Researcher: The target is a bacterial pyruvate/ketoisovalerate oxidoreductase catalytic domain-containing protein.

Target sequence: MKNYYDIYIVGVGGQGILTIADIITLTAAKKGIDVNYYPTKGMAQRGGFVKAQLRIGRSADTFGPSIPKGGADLIVSMELSETLKAIRYAKKGADFVVLGTHWEPTAVMLGKAPYPEEEIVIDEIKKAGGMVSFLSPANVPEYARENLYTLGAIFAHSKLSGIFTQEEIEQVIEERWPSVAEGNLKGFRAGLEAVVIN

Starting binder: MKEMTDEELIKYLQDRGVDIDEFLKLNGQEFVEHFDAFMKKNGLPQLSKPPPIHVSGSNKSAKEKLAPAAIYYDLMVQMFDLWKKYRR

Modeller: Every structure and outcome here is a computed prediction, not a laboratory measurement.

Researcher: Does changing the binder's histidine 54 to tyrosine make it stick better?

Modeller: No, predicted binding is worse. Neither version of this strand residue gives a reliable placement on the target, so contacts cannot explain why. The start remains the reference, our best design so far.

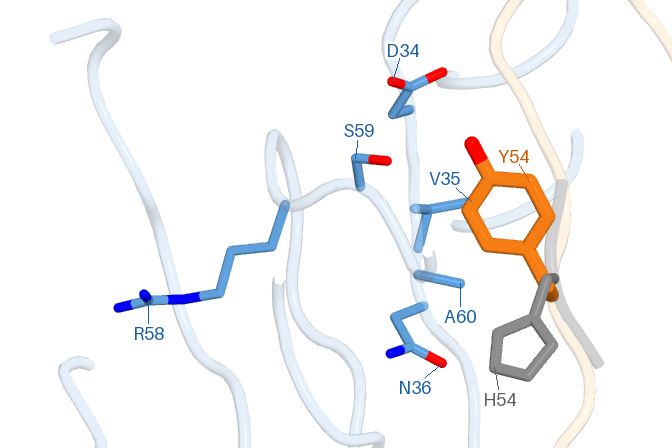
Histidine 54 to tyrosine near target Asp34 and Asn36, with the old side chain gray, the new orange and target residues blue. These views use one predicted model apiece and draw its polar contacts as dashes; a bond that most other predictions lack is treated as absent in the text.

Researcher: Would tyrosine 73 to aspartate make the binder better?

Modeller: Probably, yes, by a large predicted margin, and it becomes the reference. The previously uncertain pose is now defined: Asp73, in the binder's fourth helix, rests against target Gly16 and Leu18 and hydrogen-bonds to Thr19 and the backbone of Leu18 and Thr19. A small polar group plausibly suits the start of this target helix better than a bulky ring.

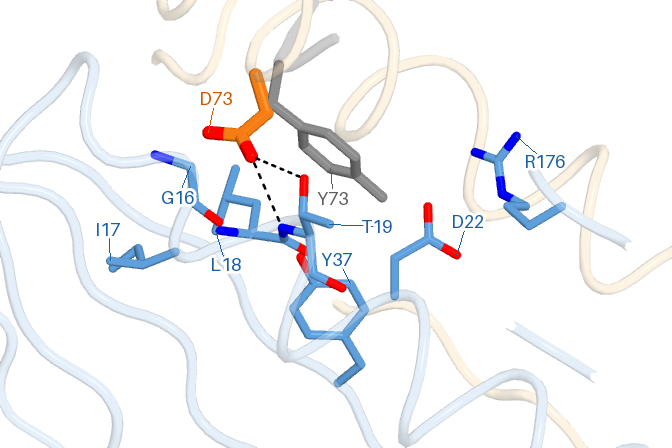
Tyrosine 73 to aspartate, with target Gly16, Leu18 and Thr19.

Researcher: How do glycine 28 to leucine and leucine 47 to tyrosine together affect the favourability of binding?

Modeller: It is predicted to go down. In the third helix, Leu28 presses against target Trp103 and Pro105, which glycine only grazes. Loop residue 47 keeps its contacts with target Leu18, Pro39 and Lys41, but binder Gly57 loses its backbone hydrogen bond to target Asp34. Either replacement could be responsible.

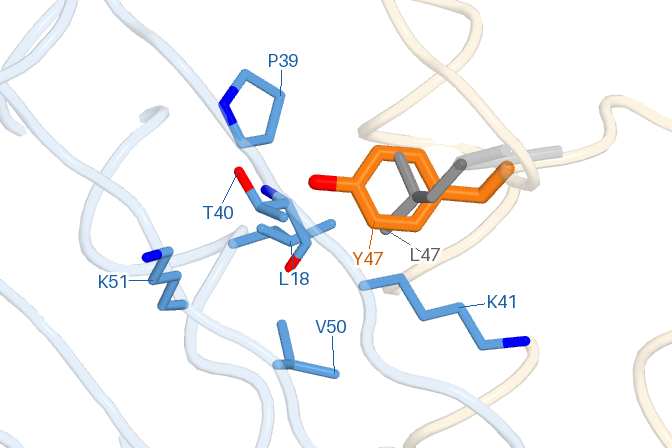
Leucine 47 to tyrosine, with target Leu18, Pro39 and Lys41.

Researcher: Is aspartate 73 to isoleucine with aspartate 81 to asparagine an improvement or a regression?

Modeller: A predicted regression. Ile73 touches target Leu18 and Thr19 without aspartate's hydrogen bonds, while Asn81, along the same helix, gives up a salt bridge to target Arg145. Either loss may matter.

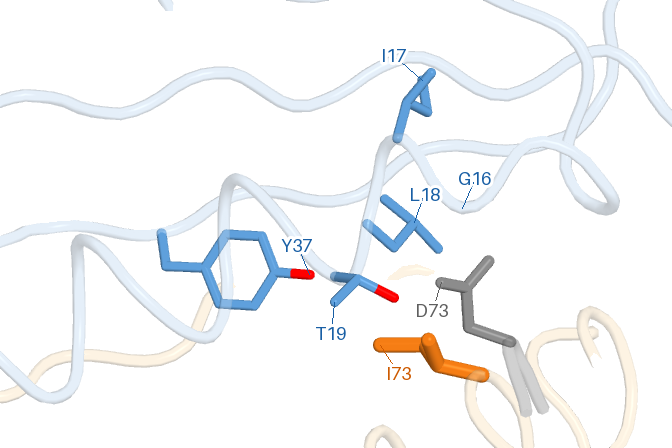
Aspartate 73 to isoleucine, with target Leu18 and Thr19.

Researcher: True or false: leucine 47 to glutamate with alanine 70 to threonine weakens binding.

Modeller: True, predicted binding is far weaker. In the reference, Leu47 lies against target Leu18, Pro39 and Lys41, and helical Ala70 skims target Asp22 and Arg176. The variant has no dependable pose. Putting charge in a hydrophobic contact may be costly, but this trial cannot separate the replacements.

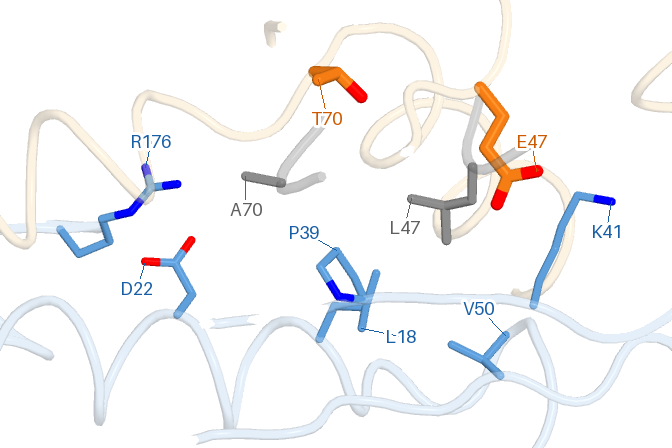
Leucine 47 to glutamate and alanine 70 to threonine, overlaid on the earlier pose near target Pro39 and Asp22.

Researcher: Should I expect alanine 62 to glutamate to boost binding?

Modeller: No, expect a decline. Ala62, in the fourth helix, brushes target Leu26 and Ala29, whereas glutamate finds no lasting contact. That nonpolar patch probably offers a charge little.

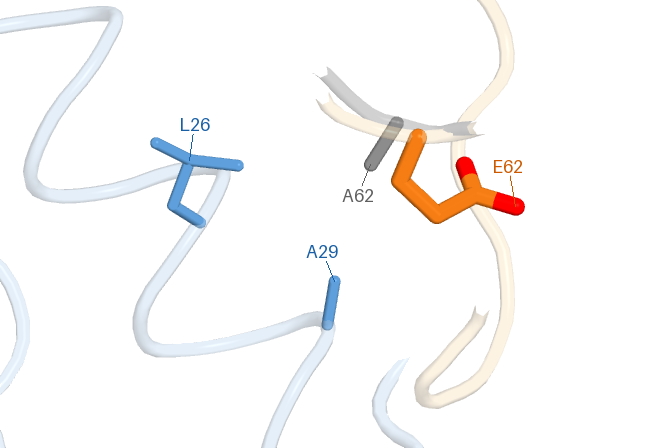
Alanine 62 to glutamate, with target Leu26 and Ala29.

Researcher: Does glutamine 29 to asparagine make the binder stick better?

Modeller: No, modelled binding stays roughly level, so the reference stands. This third-helix residue trades packing against target Gln45 for glancing contacts with Arg46, Gly47, Pro105 and Met109, suggesting the original contact is dispensable.

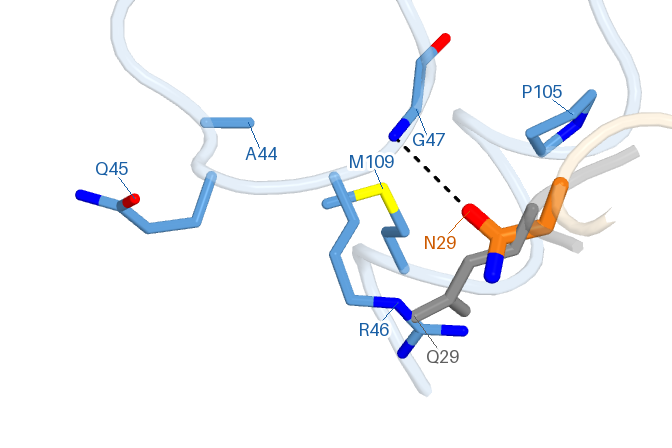
Glutamine 29 to asparagine, with target Gln45, Arg46 and Pro105.

Researcher: Would tryptophan 83 to asparagine make the binder better?

Modeller: Probably not; the prediction looks worse. Neither residue, late in the fourth helix, holds a consistent target contact here, so direct contacts do not explain it. Asparagine may support the helix less well.

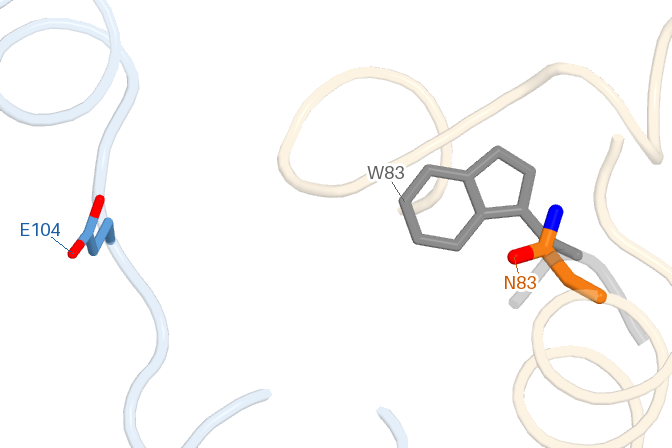
Tryptophan 83 to asparagine, with target Glu104.

Researcher: How does alanine 70 to arginine affect the favourability of binding?

Modeller: It goes up in the prediction, and Arg70 joins the reference. Where alanine hardly reaches, arginine forms a salt bridge with target Asp22 and lies against target Arg176. The bridge and packing presumably outweigh repulsion between the arginines.

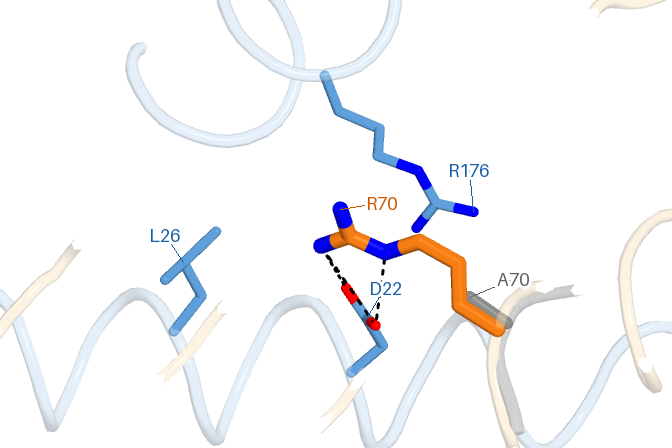
Alanine 70 to arginine, with target Asp22 and Arg176.

Researcher: Is glutamate 33 to isoleucine with leucine 47 to aspartate an improvement or a regression?

Modeller: A large predicted regression. Asp47 adds a salt bridge to target Lys41, but binder Asp36 loses its own bridge to that lysine. In the third helix, Ile33 retains little of glutamate's contact with target Ala44. The new bridge may simply displace the old, though neither replacement can be blamed alone.

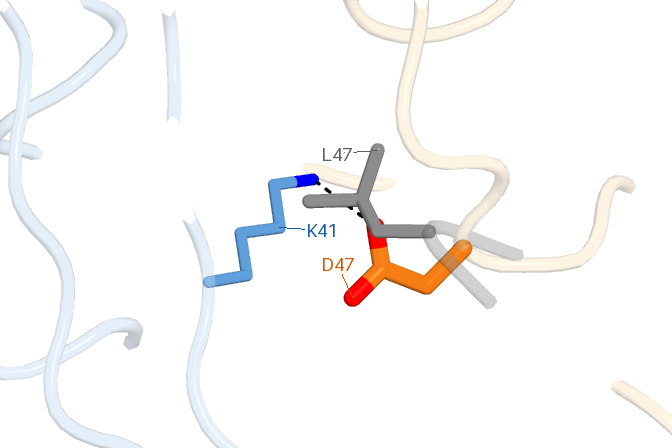
Leucine 47 to aspartate beside target Lys41, with the old binder overlaid on the new pose.

Researcher: True or false: valine 55 to isoleucine weakens binding.

Modeller: False; computed binding is roughly equal, and valine stays. Packing shifts from target Thr25 and Ala29 to Ala29 and Val35. The binder strand keeps its backbone hydrogen bond to target Val35, which may matter more.

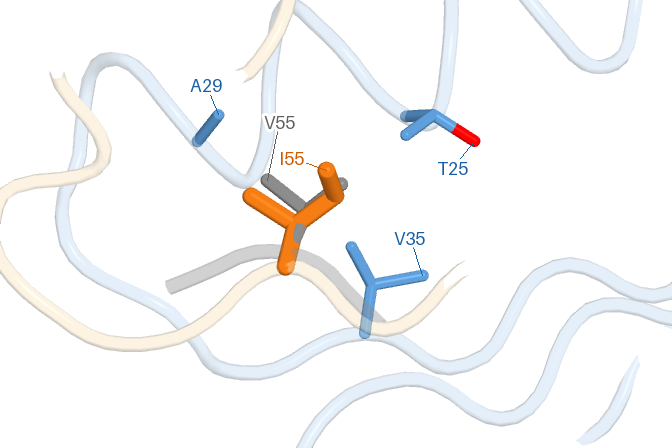
Valine 55 to isoleucine, with target Thr25, Ala29 and Val35.

Researcher: Should I expect isoleucine 53 to phenylalanine to boost binding?

Modeller: No, expect no change. Both versions of this strand residue pair with the backbone of target Tyr37 and lean on Tyr37 and Pro39, so the ring seems to add little.

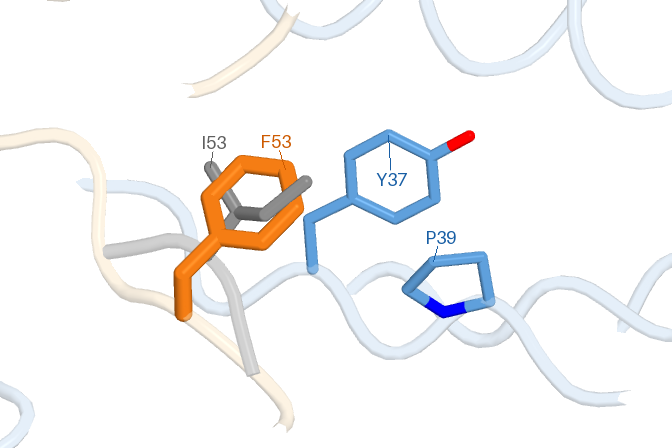
Isoleucine 53 to phenylalanine, with target Tyr37 and Pro39.

Researcher: Does lysine 63 to leucine make the binder stick better?

Modeller: No, predicted binding stays about where it is. Lys63, in the fourth helix, rests on target Leu26, while leucine only grazes Leu26 and Ala29. Lysine's long carbon chain may already supply the useful contact.

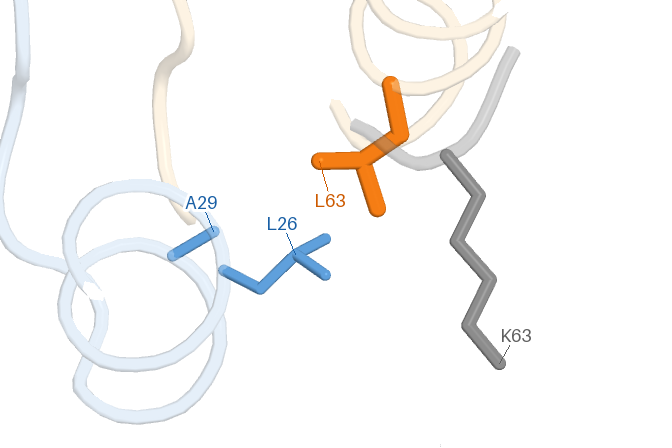
Lysine 63 to leucine, with target Leu26 and Ala29.

Researcher: Would valine 32 to histidine with proline 50 to isoleucine make the binder better?

Modeller: Probably, yes; the prediction is far better, and both enter the reference. In the third helix, Val32 contacts target Ala44 and Gly48, whereas His32 nestles against Gly13, Gly48 and Trp103 and hydrogen-bonds to the Gly13 backbone. Binder loop residue 50 only skims target Tyr38 and Pro39 either way, though nearby Leu47 gains contacts with target Thr40 and Val50. Histidine offers the more visible explanation, but the credit belongs to the pair.

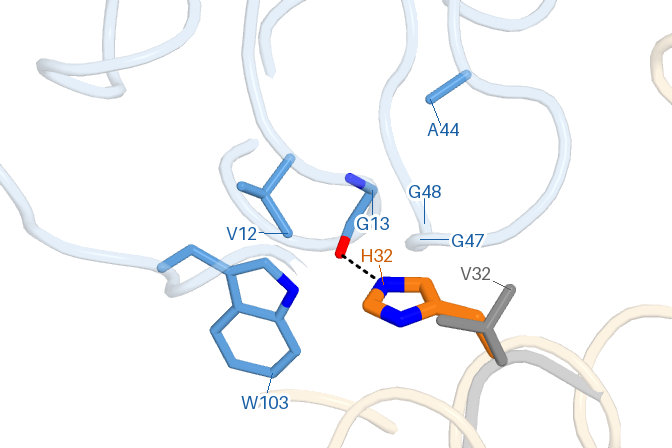
Valine 32 to histidine, with target Gly13, Gly48 and Trp103.

Researcher: How do isoleucine 53 to phenylalanine and valine 55 to leucine together affect the favourability of binding?

Modeller: It is essentially unaffected in the prediction, so neither is kept. Phe53 picks up the contact with target Thr25 that Leu55 gives up, and their backbone bonds to target Tyr37 and Val35 persist. The strand appears tolerant of hydrophobic swaps.

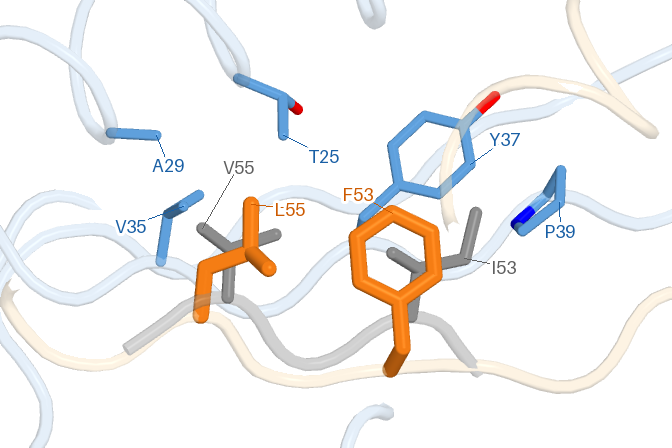
Isoleucine 53 to phenylalanine and valine 55 to leucine, with target Thr25, Val35 and Tyr37.

Researcher: Is leucine 47 to tyrosine with isoleucine 53 to proline an improvement or a regression?

Modeller: A large predicted regression, leaving no reliable pose. Proline lacks the amide hydrogen used in strand pairing and may disrupt the bond to target Tyr37. Tyrosine may also crowd leucine's site against target Pro39, Thr40, Lys41 and Val50.

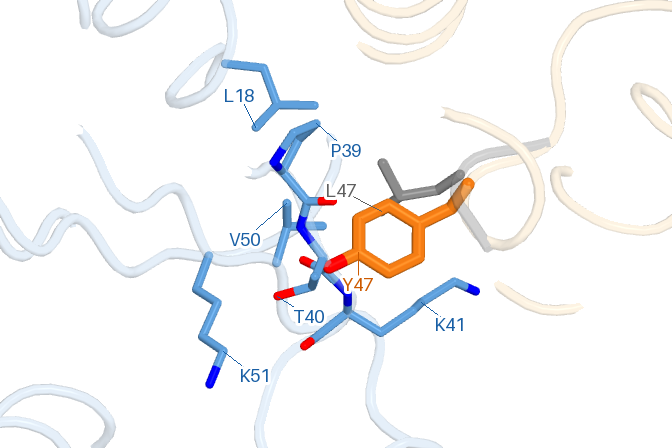
Leucine 47 to tyrosine, overlaid on the earlier pose near target Pro39, Lys41 and Val50.

Researcher: True or false: glutamate 3 to aspartate with aspartate 73 to serine weakens binding.

Modeller: False; predicted binding is roughly equal, and the reference stands. Binder loop residue 3 swaps a faint contact with target Arg145 for one with Trp177. Ser73 loses the bond to the backbone of target Thr19 but still bonds to its side chain and touches Leu18, suggesting that negative charge is not essential here.

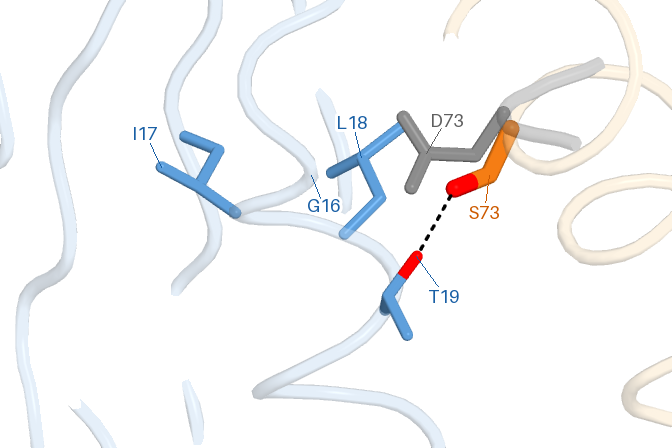
Aspartate 73 to serine, with target Leu18 and Thr19.

Researcher: Which design ranks best overall?

Modeller: The one carrying tyrosine 73 to aspartate, alanine 70 to arginine, valine 32 to histidine and proline 50 to isoleucine. It ranks far above the start, with a confidently predicted interface.

Its sequence: MKEMTDEELIKYLQDRGVDIDEFLKLNGQEFHEHFDAFMKKNGLPQLSKIPPIHVSGSNKSAKEKLAPARIYDDLMVQMFDLWKKYRR

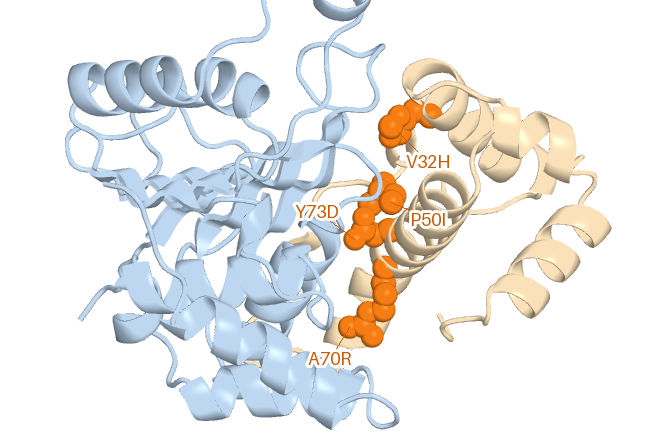
The final complex, with the target pale blue, the binder pale orange and side chains that differ from the start as orange spheres.

Researcher: What does this target want from a binder?

Modeller: The predictions favour a small hydrogen-bonding side chain at binder position 73, facing target Leu18 and Thr19, and arginine at 70 to reach target Asp22. They also favour His32, against target Gly13 and Trp103, in combination with Ile50. Binder positions 53 and 55 suit hydrophobic residues that preserve backbone pairing with target Tyr37 and Val35. Binder Asp36 and Asp74 add salt bridges to target Lys41 and Arg176, though no trial replaces them.

They favour keeping Leu47, since every variant with an acid or tyrosine there fares worse, albeit always alongside another replacement. They also argue against bulky residues at 73, tyrosine at 54, glutamate at 62, asparagine at 83 and, probably, proline in the pairing strand.